# Changing a minibinder against a fungal transcription factor domain-containing protein

The target is a transcription factor domain-containing protein from leotiomyceta, possibly just one domain of it.

Target sequence: MTTILDIPGSNPPNAFSTPIQALTSSKHSSTPAPDETATNIVNSVTSSPDPARALWELWDAFFTAVASSSTSHEPLLALLDALHAQPPTQLNVRARFKAERQLSSYIGADGNLHWQTLPRFSAQWRDVHDILEAWRDWDGVRDSGAGDSRTVSTVGSSGGEYFLRFCIFSAALLKATKGKDNGHSIWVFYACRDVLEREGPQSCPPKAHRMSSEQVWALDVRVAAIWMRDGGRALWEADYEGLRRHWAAALDEKTELWPRENGLTRERWLFWGNRLRALSIEGNLDKETVAVVIEAAEVVSGILVGDSNFGY

Starting minibinder: MSDAIEQFVLRFLRLFRQTKKALIRDGATDDELEDFRERMFKLYRRELKQRERRADDDDDDDR

This is the structural model for those sequences.
Amino acid sequence: MTTILDIPGSNPPNAFSTPIQALTSSKHSSTPAPDETATNIVNSVTSSPDPARALWELWDAFFTAVASSSTSHEPLLALLDALHAQPPTQLNVRARFKAERQLSSYIGADGNLHWQTLPRFSAQWRDVHDILEAWRDWDGVRDSGAGDSRTVSTVGSSGGEYFLRFCIFSAALLKATKGKDNGHSIWVFYACRDVLEREGPQSCPPKAHRMSSEQVWALDVRVAAIWMRDGGRALWEADYEGLRRHWAAALDEKTELWPRENGLTRERWLFWGNRLRALSIEGNLDKETVAVVIEAAEVVSGILVGDSNFGY
Amino acid sequence: MSDAIEQFVLRFLRLFRQTKKALIRDGATDDELEDFRERMFKLYRRELKQRERRADDDDDDDR
């Protein structure tokens, strides 16, 4: 059994855990292609007497692999592409009545489950995000023993490291999909609003087995920088009227450093770029975080200059 | 190795996942799951804040 994500309410490893984790192992170049894995997954879900439960287990195993992998997420992105390309598939006859009601958003007029919608992926993504965010400041056990752990995110034993890996994956997915889903692109805005529009860490009394507020701040700055670096273009190019239709309240929320109700404007982007540059100079951030913050600031600058001059 | 707040967080997250799995088993729709999620995380934030306040009071009450 290879479950590494020890989060409250985590299930034991399931039938999807091994095939998915095999994709992230660099030791076995003879592992099945993502297309074969996707076909086996589809067959398992659609033959199940409870397809909605099978989907829950699928995404649980998938996001566990995301959070526990210290290597490239490229094979997991390839699996999503392979699943997205699967044809609509017929559900188990015994499950069909219940599943048609539960999964109605993902079942077409043909009565088949449509994999191009990645059934329940986005909803479970949000659950995992909220779970990992809620646990991100828990620095339970330092495990390497020998090293300086000021770069608390270098070991896969803390809530912060799991959250960081999840956010790295999520931003890479947004980049790869070029922001086709406004419900994904808005998360660049959330990260920038909630972090770059705050002065700094909030004062909290220290607690056992929790990161200090300064450490959580540094993690959150790194996460916001990753979202901007990899997803900023997607947010910039998003259909603003579509964004306002669903997220006007969030876009117009006044914040500590942006006490204005002017949504998503060029001035706000410039402010975020200036905040990223200011944060890169502070002596509290580790070298790896500073590097990402600088890259994110360069992305903002490139967006603002390119938009005014030229497009390819 | 655990304190009361850590144990609360662990128990809450376990309860959230176990209850969501049961709702799926019992046929919950996407709308019902979203309503459940919203109410649970609202409760979580309220309870966490209350427990952190009690921990601070105990630390202050060292006299």

All structures and binding effects described here come from computation, and none has been measured.

## Mutant 1: M1L, V9W, D30K and D56E

In the starting binder, Val9 lies against target Trp135 and Trp138, and Asp30 forms a salt bridge with target Arg120. Binder Met1 has no lasting contact, and Asp56 only grazes target Pro205 and Lys207.

The mutant is predicted to bind more weakly, so the starting design remains the parent. No reliable binding pose emerges. Lysine may repel Arg120 and tryptophan may crowd its neighbours, but these effects cannot be separated here.

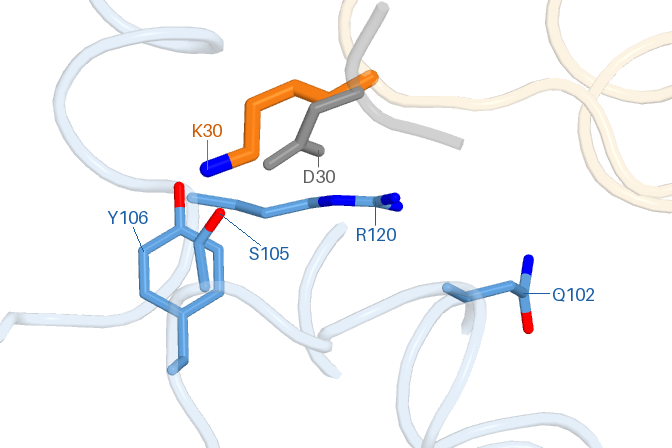
D30K is laid onto the parent's pose near target Gln102, Ser105, Tyr106 and Arg120, with the old side chain gray, the new one orange and target residues blue. Dashes in these pictures mark polar contacts in a single prediction; the discussion ignores those that don't recur across predictions.

## Mutant 2: R25D

Binder Arg25, in the first helix, makes a hydrogen bond involving the backbone with target Lys98.

The modelled interaction gets much stronger, and this mutant becomes the parent. Asp25 keeps that bond and adds a salt bridge to target Arg53. Reversing the charge probably suits this basic patch well enough to outweigh the nearby negative charge of target Asp50.

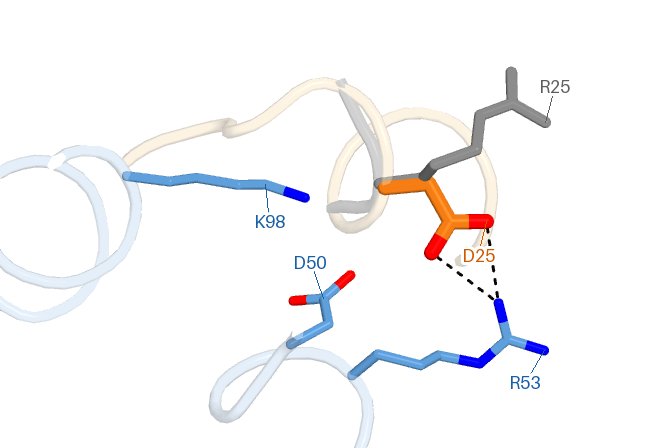
R25D is shown with target Asp50, Arg53 and Lys98.

## Mutant 3: F16S

Phe16, midway along the binder's first helix, rests against target Asp127 and Ile131.

With serine here, the binder is predicted to bind far more weakly, and the change is dropped. Ser16 makes no lasting contact, and binder Leu13 and Tyr44 lose touch with target Ile131 and Ala134. New polar contacts elsewhere do not compensate, suggesting that the large nonpolar ring supports the packing around it.

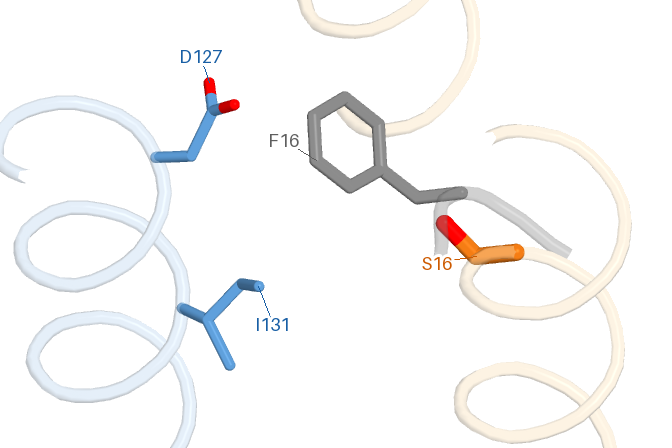
F16S is shown with target Asp127 and Ile131.

## Mutant 4: G27S

Gly27 sits in the loop between the binder's helices, where it has a backbone hydrogen bond with target Arg101.

The modelled interaction gets much weaker, so the parent stays. The mutant cannot be placed reliably on the target. Glycine reaches backbone angles that are costly for other residues, and the turn may need that freedom or lack room for a side chain.

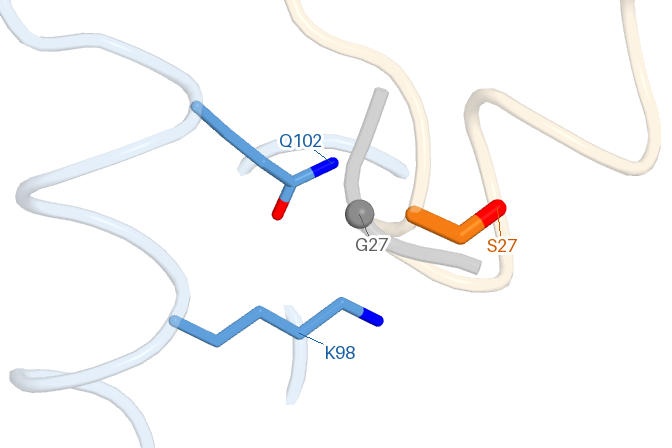
G27S is laid onto the parent's pose beside target Lys98 and Gln102.

## Mutant 5: R17E

In the binder's first helix, Arg17 forms salt bridges with target Asp6 and Asp60 and also touches Asn11 and Trp56.

This mutant is predicted to bind far more weakly and is set aside. Glu17 contacts only target Gly9. The likely cause is that a negative side chain cannot pair with the aspartates and may repel them.

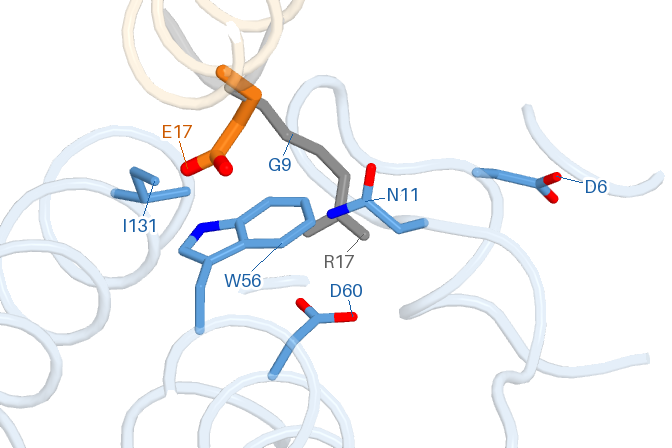
R17E is shown with target Asp6, Gly9, Asn11, Trp56, Asp60 and Ile131.

## Mutant 6: R37H

Arg37, in the binder's second helix, forms salt bridges with target Asp127 and Asp130 but lies close to the positive target Arg126.

Histidine is predicted to make the binder bind more tightly, giving a new parent. His37 nestles against those same residues and hydrogen-bonds to each, while binder Glu38 gains a salt bridge to Arg126. A mostly neutral ring that can donate and accept hydrogen bonds probably fits this mixed-charge patch better than arginine does.

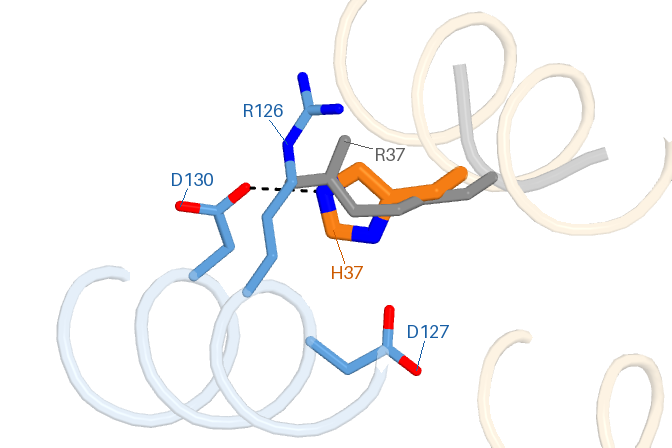
R37H is shown with target Arg126, Asp127 and Asp130.

## Mutant 7: E34D

In the current parent, Glu34 of the second helix only brushes target Arg126.

The modelled interaction is essentially unchanged, and Glu34 stays. The shorter Asp34 just reaches target Ala123. With the charge preserved and one marginal contact traded for another, little seems to be at stake.

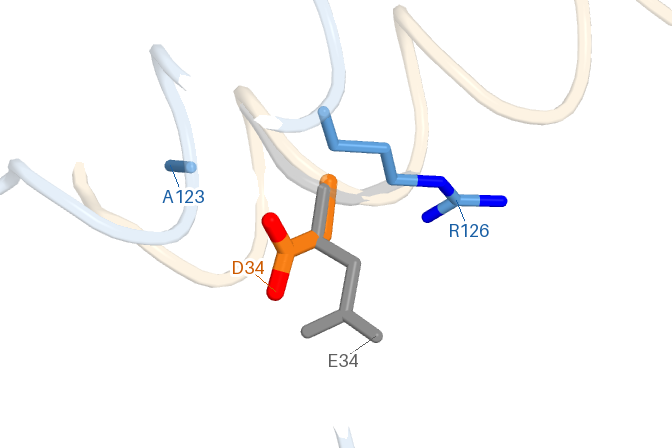
E34D is shown with target Ala123 and Arg126.

## Mutant 8: G27A, D30E, E32M and L33Y

These changes cover the binder's loop and the start of its second helix. Gly27 has its backbone bond with target Arg101, which also pairs with binder Glu32. Asp30 bonds to target Ser105 and Arg120, and Leu33 lightly touches Arg120.

Together they are predicted to make the design bind much more weakly, and none is kept. No dependable pose is found. Replacing Gly27 is a plausible cause, given Mutant 4, although removing the Glu32 charge or enlarging the other side chains may also matter.

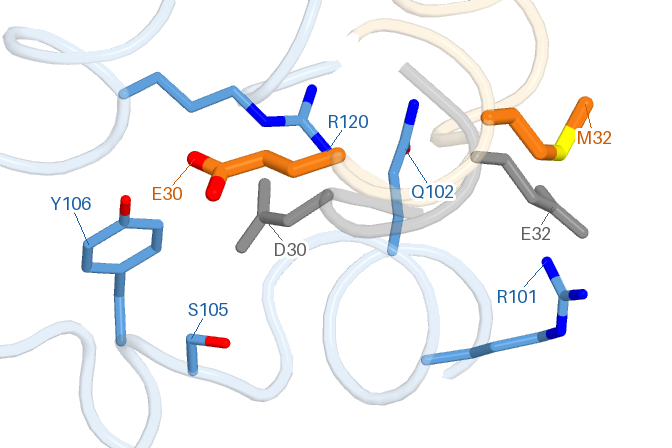
E32M and D30E are laid onto the parent's pose near target Arg101, Gln102, Ser105, Tyr106 and Arg120.

## Mutant 9: R45W

Arg45, in the binder's second helix, has no consistent contact with the target.

The mutant is predicted to bind about as tightly as the parent, which is retained. Trp45 lies against target Glu133 and Ala134, and binder Phe41 now reaches target Ile131. The contacts do not explain why this extra packing brings no clear gain.

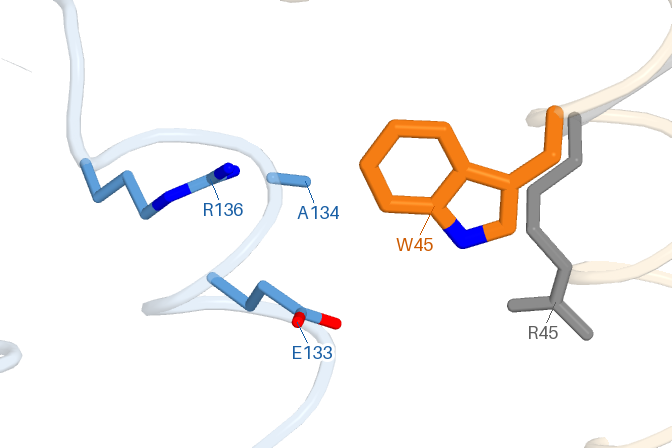
R45W is shown with target Glu133, Ala134 and Arg136.

## Mutant 10: L10K, R11D, Y44F and R45W

Binder Leu10 touches target Pro8 and Trp135, and Tyr44 touches target Ala134. Neither Arg11 nor Arg45 of the binder holds a contact with the target.

The modelled interaction gets stronger, and all four changes enter the new parent. Lys10 and Phe44 keep their predecessors' partners, Asp11 makes no lasting contact, and Trp45 again covers target Glu133 and Ala134. Binder Asp30 trades target Ser105 for Tyr106.

Lysine's long hydrocarbon stem can plausibly stand in for leucine. Since R45W alone made little difference, the gain probably needs at least one of the other changes, but which is unclear.

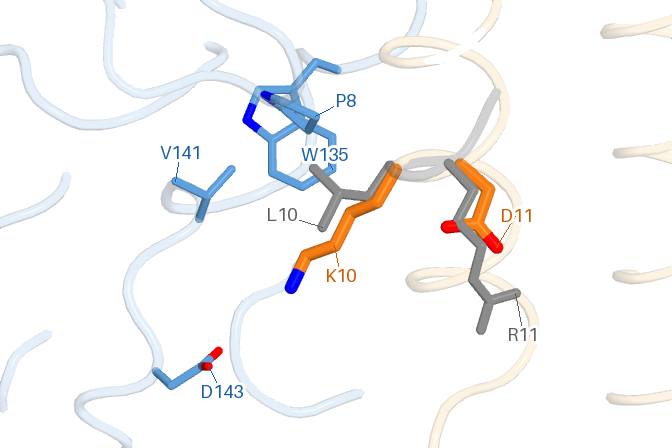
L10K and R11D are shown with target Pro8, Trp135, Val141 and Asp143.

## Mutant 11: E52R

Further along the binder's second helix, Glu52 forms a salt bridge with target Arg210.

The mutant is predicted to bind more weakly, so Glu52 is kept. Arg52 finds a new partner in target Asp137 but remains close to Arg210. Turning that attraction into repulsion probably costs more than the new salt bridge returns.

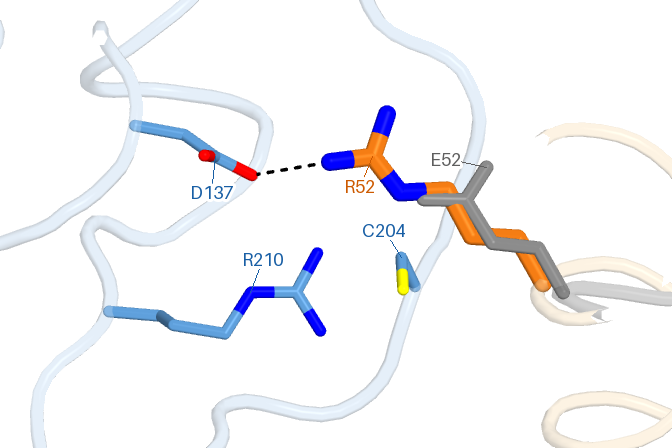
E52R is shown with target Asp137, Cys204 and Arg210.

## Mutant 12: L13I

Leu13, in the binder's first helix, sits among target Pro8, Ile131 and Trp135.

The modelled interaction holds roughly steady, and the parent stays. Ile13 meets the same residues, and binder Glu6 adds a contact with Trp135. This nonpolar site appears to accept either shape of a similarly sized side chain.

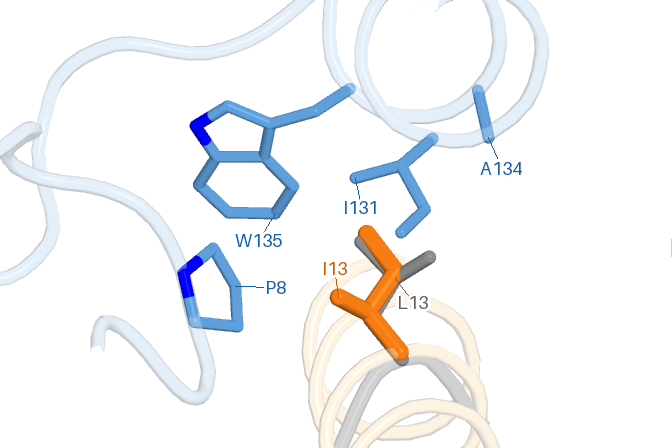
L13I is shown with target Pro8, Ile131, Ala134 and Trp135.

## Mutant 13: K10L, D25R, H37R and W45R

These changes restore four of the binder's starting residues. In the parent, Lys10 touches target Pro8 and Trp135, and Asp25 pairs with target Arg53. His37 hydrogen-bonds to target Asp127 and Asp130, and Trp45 covers target Glu133 and Ala134.

The modelled interaction gets far weaker, and the reversions are discarded. Leu10 touches only Trp135, Arg25 lacks the salt bridge, and Arg45 loses contact. Arg37 pairs with the aspartates but again brings positive charge near target Arg126. Mutants 2 and 6 suggest that positions 25 and 37 account for much of the loss, though their shares are unknown.

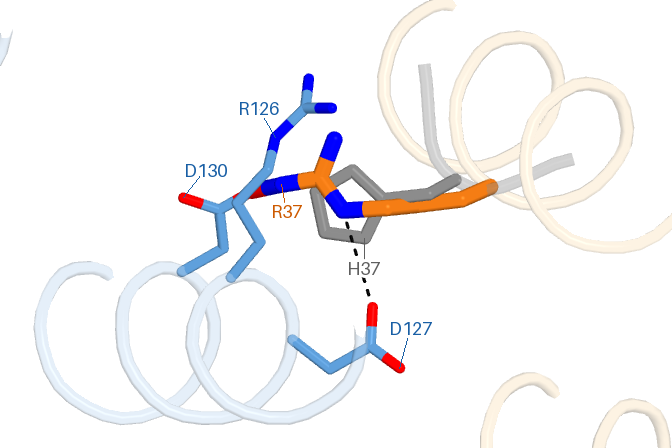
H37R is shown with target Arg126, Asp127 and Asp130.

## Mutant 14: V9W

Binder Val9 rests against target Trp135 in the current parent.

With tryptophan in its place, the design is predicted to bind more weakly, and valine stays. Trp9 still touches Trp135, but binder Leu13 loses that contact. Binder Arg14 and Arg17 also part from target Pro8 and Ile131, respectively. The bulky ring may push this stretch of helix away, which could have contributed in Mutant 1 as well.

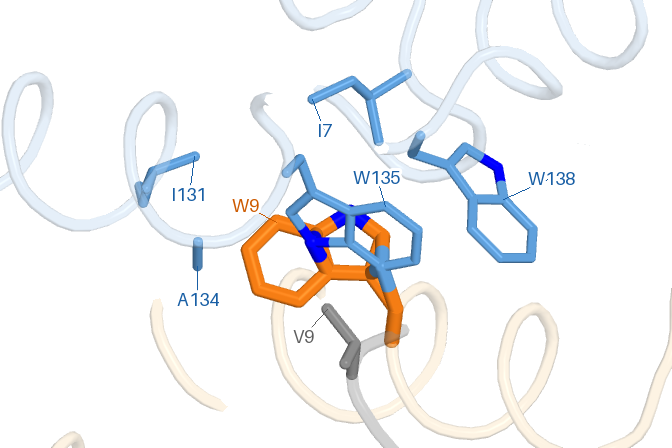
V9W is shown with target Ile7, Ile131, Ala134, Trp135 and Trp138.

## Mutant 15: D56L

Near the end of the binder's second helix, Asp56 makes only glancing contact with target Pro205.

Predicted binding scarcely moves, so the change is not adopted. Leu56 lies along target Ser203, Cys204 and Pro205, and binder Glu52 and Ala55 also reach Pro205. Packing at this edge of the interface may simply be worth little.

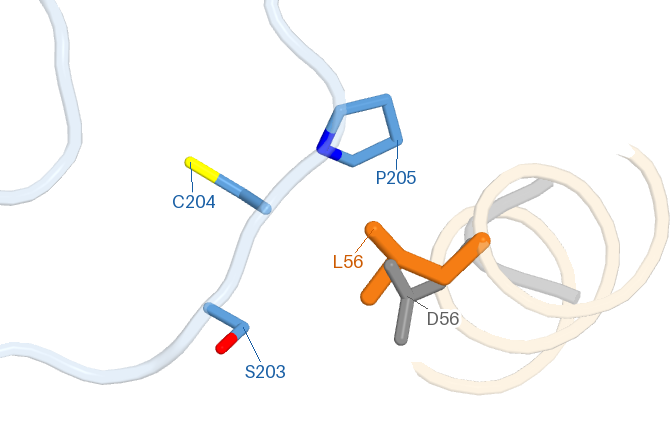
D56L is shown with target Ser203, Cys204 and Pro205.

## Mutant 16: E6D, L13A, I24A and A28F

Binder Glu6 touches target Trp138, and Leu13 contacts target Pro8, Ile131 and Trp135. Binder Ile24 lies against target Ala52 and Trp56 and has a backbone hydrogen bond with Gln102. In the binder's loop, Ala28 has one with target Arg120.

The combination is predicted to bind far more weakly, leaving the parent in place. It yields no trustworthy pose. The alanines remove nonpolar bulk and phenylalanine may crowd the loop, but no single change can be blamed.

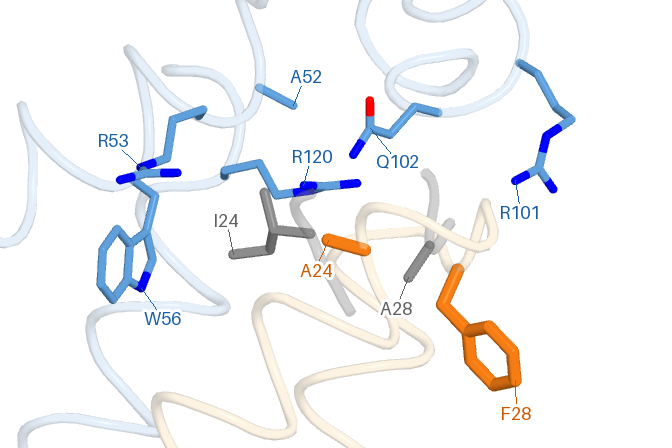
I24A and A28F are laid onto the parent's pose near target Ala52, Arg53, Trp56, Arg101, Gln102 and Arg120.

## The resulting design

The best design is Mutant 10, which carries L10K, R11D, R25D, R37H, Y44F and R45W. It is predicted to bind much more tightly than the starting binder, and its interface is modelled with confidence.

Final sequence: MSDAIEQFVKDFLRLFRQTKKALIDDGATDDELEDFHERMFKLFWRELKQRERRADDDDDDDR

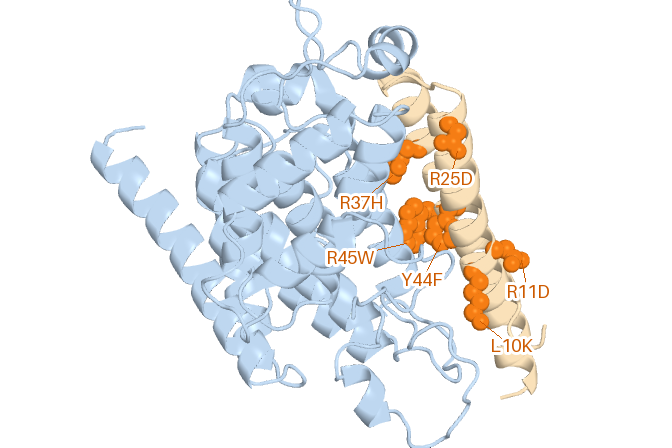
The whole final complex is shown with the target pale blue, the binder pale orange and the side chains that differ from the start as orange spheres.

## What the predictions favor

The predictions favor a nonpolar face on the binder's first helix, set against target Pro8, Ile131 and Trp135. It works with a compact valine at position 9, leucine or isoleucine at 13 and a large ring at 16. Binder Ile24 against target Trp56, and Phe41 and Phe44 against target Ile131 and Ala134, extend the packing, though none is tested alone.

Around this face, the models prefer polar residues matched to their surroundings: binder Asp25 beside target Arg53, His37 among target Arg126, Asp127 and Asp130, and Glu52 facing target Arg210. They also favor keeping binder Arg17 and the loop's Gly27. Shortening Glu34, or adding packing at position 45 or 56 alone, makes little predicted difference.

The choices to avoid, on these predictions, are tryptophan at binder position 9, a small polar residue at 16, negative charge at 17, a side chain at 27, and arginine at 25, 37 or 52, where the target already presents an arginine of its own.